Client: The target is an acylphosphatase from Bacteroidota, possibly a single domain of it: MIRYKVVITGKVQGVFFRKYALEKGRELQLTGWVCNQPDGSVLSMAQGTPEAVEAFIEWCRTGSPSAAVAAVYTEELPASSLPAFHIRN

The starting design is a 91-residue minibinder: MSELEELRIELKALLEDIVNYLKDKGYKRPRILSINEYIIYMEFGIYILEVNLKKGKVDIKNLRGEKIPDDIKKQLKHYFKEVGKIIKKIQ

Here is the predicted structure of the unmutated complex.
Amino acid sequence: MIRYKVVITGKVQGVFFRKYALEKGRELQLTGWVCNQPDGSVLSMAQGTPEAVEAFIEWCRTGSPSAAVAAVYTEELPASSLPAFHIRN
Amino acid sequence: MSELEELRIELKALLEDIVNYLKDKGYKRPRILSINEYIIYMEFGIYILEVNLKKGKVDIKNLRGEKIPDDIKKQLKHYFKEVGKIIKKIQ
């Protein structure tokens, strides 16, 4: 199990990014969460198998159908207990 | 967190995205006015809409304002179809 902090920039709010990220995270059986940030980016904490986390990060480079992703920044973190993938306030 | 509480958070996120979509299109003060089961009232710019989500449909009624631009109405129907799926799970 690995954990990544994922920051997605671009036209990524107001495009259902969190809704599609939630669907993808559940499909990949991830733990963690996704939220909108005040600076206009989307932040995710994604934890799972290396293959699942890599697939999630790759999906983030495209994002939701209406998204225009400019960049995806990632940072590996120590794995710990995280609930099933969900949208965070 | 209960399943119902999680669904309500998902619903809020979808509605926030619809509001932000309308802000990005340049409409003044888009906001959700009320939600009553399958009926949502909202406003943006000069428009006030009743959005009826019953039976897996999206019926938009313009209560105030002129005809909604076709591209905006089409995108709203698409977005509210996803909202309707969440509301169905909550009801």

How does it sit?

Consultant: Mostly along its first helix. Binder E6 and E10 form salt bridges with target R26, E16 and D17 with R18, and D24 with K11. Binder I9 and A13 lie against target I87, while L14, I18 and the second helix's Y79 and E82 gather around target F16. Every structure here is computed, and every effect comes from a prediction model's score for the interface, with nothing measured.

Client: What does E6→Y/E10→W do? Both glutamates pair with target R26, and E10 also touches L22.

Consultant: The design ranks far lower, and the model finds no pose it trusts. Losing both charge pairs or adding two bulky rings could be responsible. The start remains the reference, the best design so far, on which each round builds.

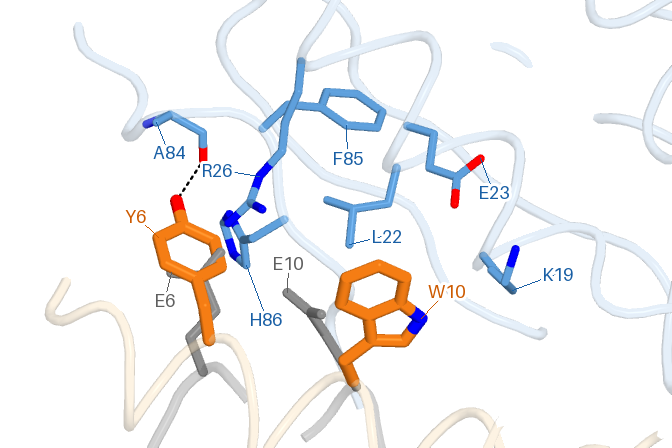
E6→Y/E10→W near target K19, L22 and R26, with old side chains gray, new ones orange and target residues blue. In every panel, a dashed line is a polar contact in that particular model; the discussion ignores those that don't recur across predictions.

Client: And E50→R, on the binder's third strand, where the glutamate has no steady target contact?

Consultant: The modelled interface improves, making this the reference. R50 has no steady contact either. Binder N20 gains target G14, while L14 leaves K19 and E82 leaves F16, but these shifts don't explain the gain.

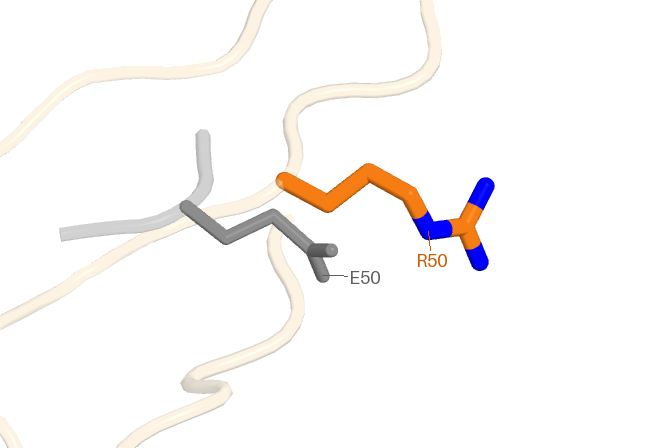
E50→R, with no target residue near enough to draw.

Client: Binder A13 touches target I87, and its backbone hydrogen-bonds to R18. What about A13→S?

Consultant: That is far inferior by the score. Serine keeps both interactions, so the contacts offer little explanation. A hydroxyl may be unwelcome beside the nonpolar I87 in this design.

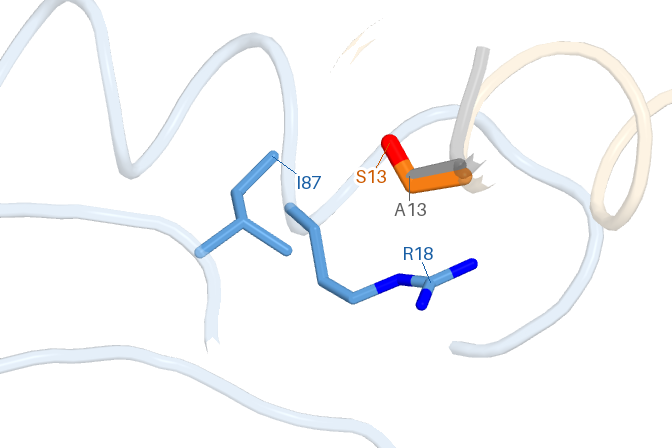
A13→S beside target R18 and I87.

Client: Suppose it is A13→V/Y79→L, which also replaces the ring resting on target F16?

Consultant: The design is much less likely to bind, by the model, and has no reliable pose. This round alone cannot divide the blame between the two changes.

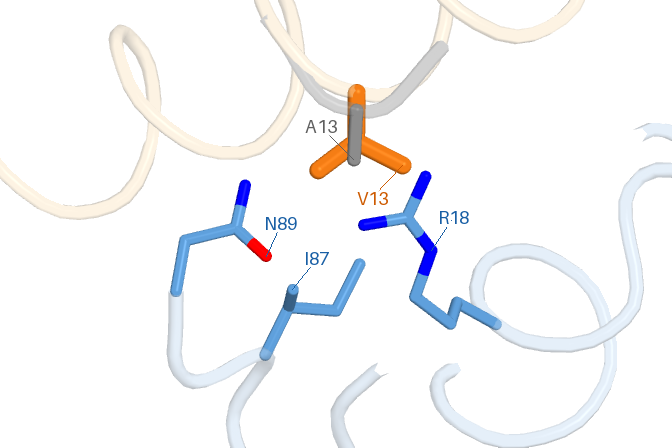
A13→V near target R18, I87 and N89.

Client: Then A13→V alone, at that spot by target R18 and I87?

Consultant: It ranks lower, so alanine stays. Valine touches both residues, but the backbone hydrogen bond goes, as does binder I9's contact with I87. The drop is smaller than with Y79→L included, suggesting that the ring at 79 matters.

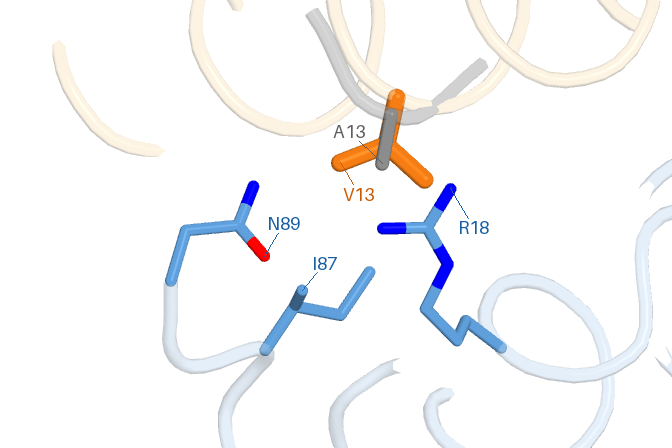
A13→V alone, with target R18, I87 and N89.

Client: In the reference, binder I9 lies against target I87 and N89. How does I9→V fare?

Consultant: The modelled interface deteriorates. Valine holds on to I87 but no longer reaches N89, so it is probably a little short for this site.

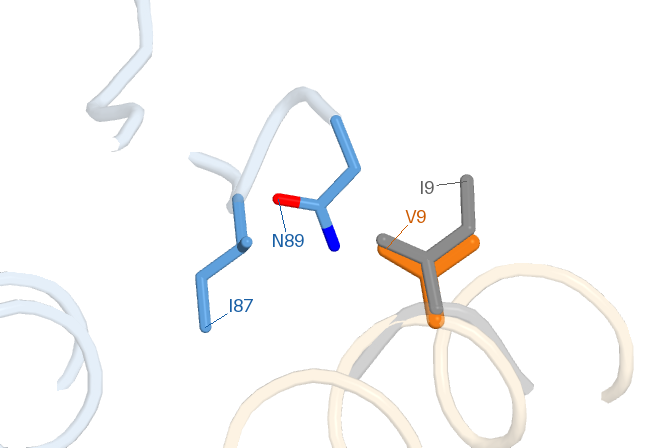
I9→V beside target I87 and N89.

Client: And I9→F, putting a larger side chain against those two residues?

Consultant: It ranks far lower, although phenylalanine touches target I87, R88 and N89. More contact need not mean a better fit. With smaller and larger both losing, isoleucine seems to have the size and shape this site favors.

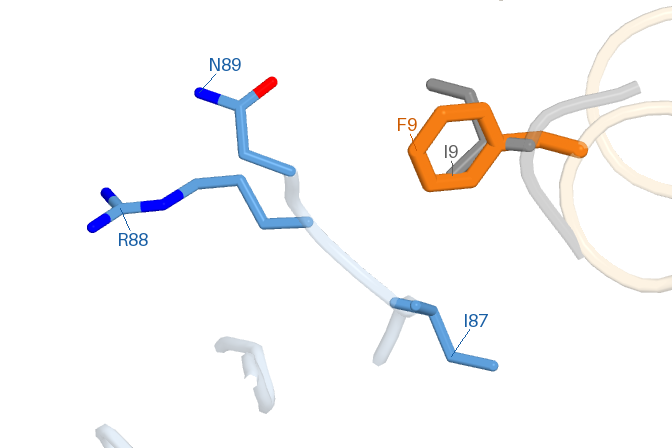
I9→F with target I87, R88 and N89.

Client: Next is E10→L/Y79→F. Binder E10 touches target L22 and pairs with R26, and Y79 sits on F16.

Consultant: This is superior by the score and becomes the reference. L10 lies against L22 and K19, F79 stays on F16, and binder E6 supplies a salt bridge to R26. Leucine plausibly suits L22 and the lysine's hydrocarbon stem, while the ring at 79 manages without its hydroxyl. Neither change can be credited separately.

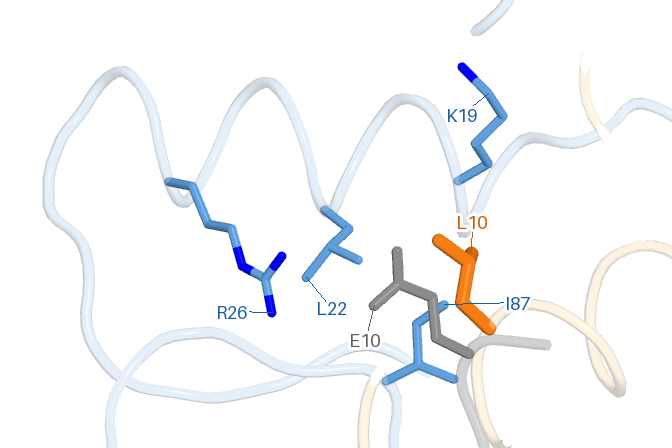
E10→L among target K19, L22, R26 and I87.

Client: What about L14→K? That leucine is nestled against target F16 and K19.

Consultant: The modelled interface deteriorates sharply, leaving no dependable pose. A likely reason is that lysine brings charge into a nonpolar patch, beside the already positive K19.

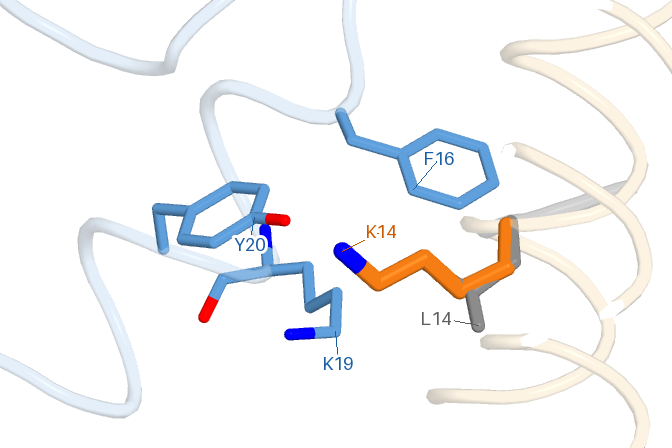
L14→K laid onto the earlier pose, near target F16, K19 and Y20.

Client: Binder D17 hydrogen-bonds to the backbone of target G14 and F16 and pairs with R18, while D24 pairs with K11. What happens with D17→L/D24→E?

Consultant: The pair ranks far lower, and the model cannot place it confidently. I suspect position 17, since glutamate preserves the charge at 24 while leucine cannot make aspartate's polar bonds. This round doesn't separate them, though.

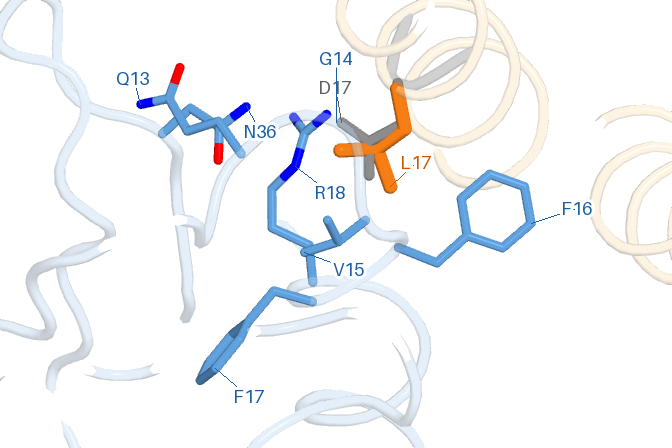
D17→L laid onto the earlier pose, by target G14, F16 and R18.

Client: How about M1→R/A13→S? Binder M1 has no steady contact, and A13 still meets target R18 and I87.

Consultant: The score is about level, and the reference stands. R1 hydrogen-bonds to the backbone of I87, and S13 keeps alanine's contacts. That new bond may offset a cost from serine, or the intervening changes may make serine tolerable.

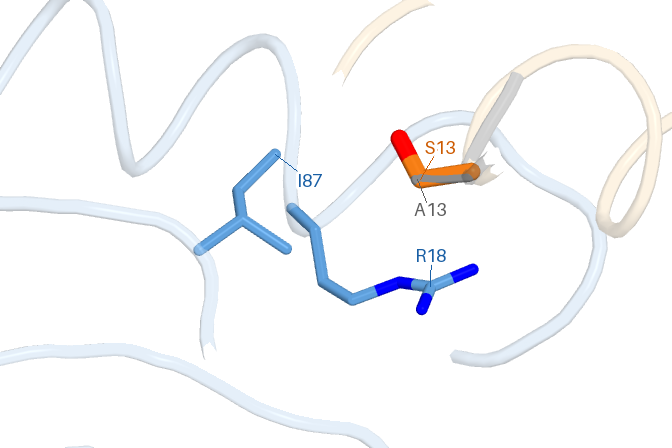
A13→S next to target R18 and I87.

Client: And L14→M/D24→Q, changing the leucine on target F16 and K19 and the aspartate paired with K11?

Consultant: The design is more likely to bind, by the model, and both changes carry forward. M14 keeps leucine's partners, and Q24 trades the salt bridge for a hydrogen bond to the backbone of target Q13. Binder D17 loses its bond to G14. Flexible methionine may settle better, or glutamine may find a better partner, but their shares are unknown.

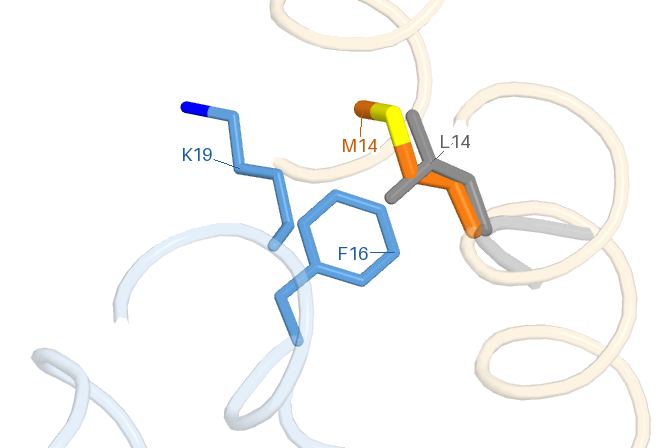
L14→M against target F16 and K19.

Client: R29→N/K54→E alters two binder loop residues, neither in steady contact with the target. Any effect?

Consultant: The ranking is essentially unchanged, so neither is kept. The new residues make no steady contact either, which fits positions away from the interface.

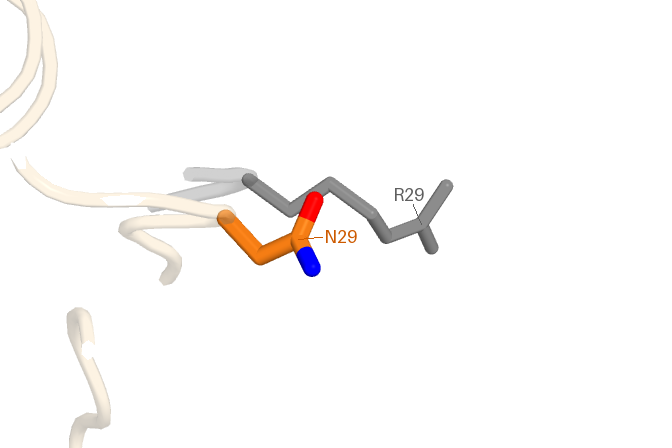
R29→N, with no target residue close enough to show.

Client: What of L10→Q/Y21→M? Binder L10 rests on target K19 and L22, and Y21 only grazes G14.

Consultant: It is inferior by the score. Q10 touches L22 and I87 but loses K19, and M21 still just brushes G14. A polar amide may suit that patch less than leucine does, though the change at 21 could contribute.

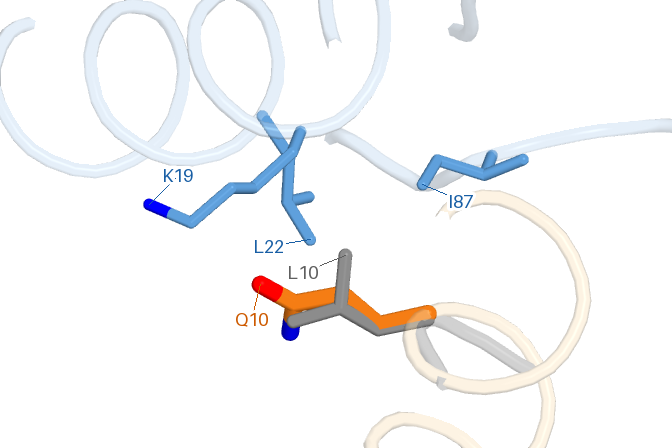
L10→Q with target K19, L22 and I87.

Client: Now D17→L alone. The aspartate touches target G14 and F16, bonds to the F16 backbone and pairs with R18.

Consultant: The design is far less likely to bind, by the model, with no trustworthy pose. So this change does heavy damage by itself. A carboxylate can accept a backbone hydrogen bond and balance an arginine at once, and leucine can do neither.

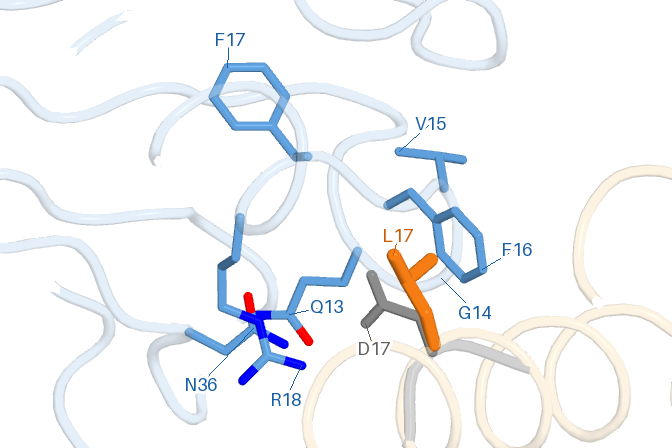
D17→L alone, laid onto the earlier pose by target G14, F16 and R18.

Client: Binder M14 lies on target F16 and K19, and Q24 bonds to the Q13 backbone. What does M14→W/Q24→L give?

Consultant: A much lower rank. W14 keeps both partners and adds I87, but L24 loses the hydrogen bond and only skims Q13 and G14. Binder L10, F79 and E82 each lose a contact, hinting that tryptophan crowds its neighbours. Either change could be at fault.

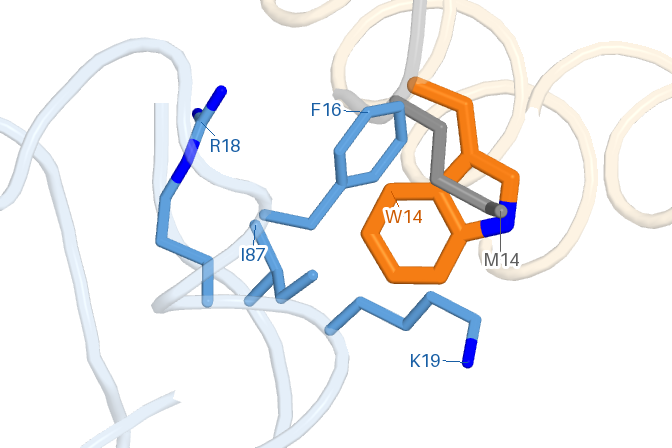
M14→W among target F16, R18, K19 and I87.

Client: And M14→L/F79→E? The methionine covers target F16 and K19, and the ring touches V15 and F16.

Consultant: The modelled interface deteriorates greatly. L14 touches only F16, while E79 stays by F16, loses V15 and forms a salt bridge with K19. Leucine serves at 14 in earlier references, so glutamate is the likelier cause.

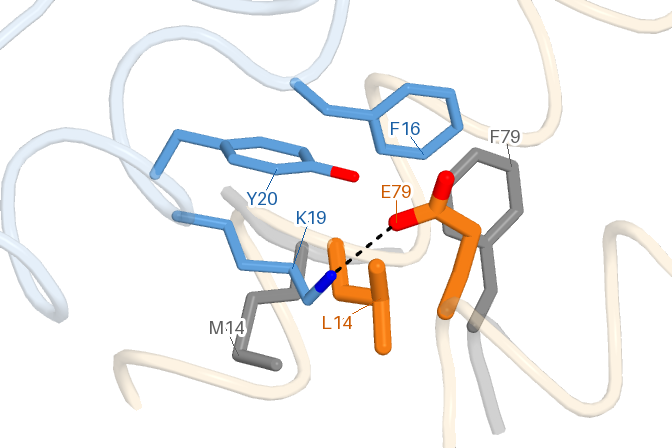
M14→L/F79→E near target F16, K19 and Y20, with the old binder laid onto the new pose.

Client: What does F79→E do by itself, replacing that ring on target V15 and F16?

Consultant: It too is far inferior by the score. The K19 salt bridge forms again, but binder M14 and E82 come off F16, and Q24 loses its bond to Q13. A charge pair apparently cannot replace the aromatic packing around F16.

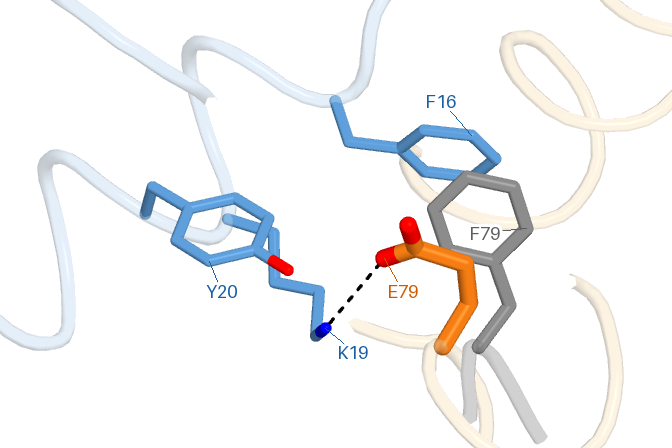
F79→E near target F16, K19 and Y20, with the old binder laid onto the new pose.

Client: How does A13→V fare in this reference, where alanine still bonds to target R18 and touches I87?

Consultant: It ranks about the same and isn't adopted. As before, valine touches both residues, the backbone bond goes and binder I9 leaves I87. This time binder Q75 gains a hydrogen bond to target S66, which may compensate. The cost of valine seems to depend on the surrounding design.

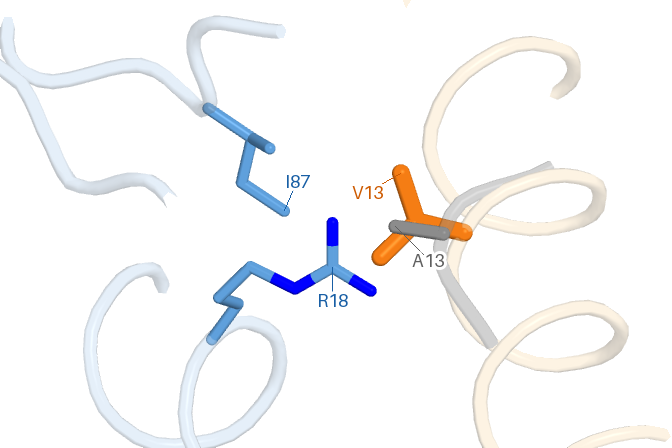
A13→V between target R18 and I87.

Client: Which design is best overall?

Consultant: The one carrying E10→L/L14→M/D24→Q/E50→R/Y79→F, which ranks far higher than the start and has a confidently predicted interface: MSELEELRILLKAMLEDIVNYLKQKGYKRPRILSINEYIIYMEFGIYILRVNLKKGKVDIKNLRGEKIPDDIKKQLKHFFKEVGKIIKKIQ

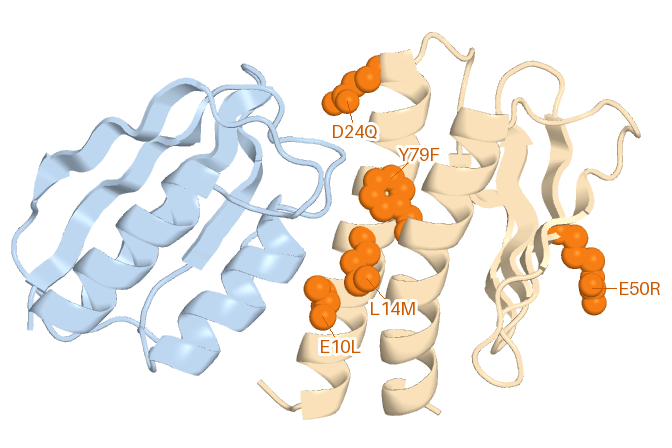
The final complex, target pale blue and binder pale orange, with side chains that differ from the start as orange spheres.

Client: So what does this target want from a binder?

Consultant: The predictions favor a nonpolar cluster around target F16, made of methionine or leucine at binder position 14, I18, and an aromatic ring at 79. Beside it they favor aspartate at 17, bonding to the F16 backbone and pairing with R18. Along the helix, they prefer isoleucine at 9 against target I87, and alanine at 13, where serine and valine at best break even.

Leucine at 10 against target K19 and L22, and glutamine at 24 bonding to the Q13 backbone, belong to the best design, though each arrives with a second change. Binder E6, E16 and E82 pair with target R26, R18 and K19, and R50 helps for reasons the contacts don't reveal.

The predictions argue against lysine at 14, glutamate at 79, leucine at 17, and valine or phenylalanine at 9. Bulky rings at 6, 10 and 14 also look risky, though they appear only in paired changes.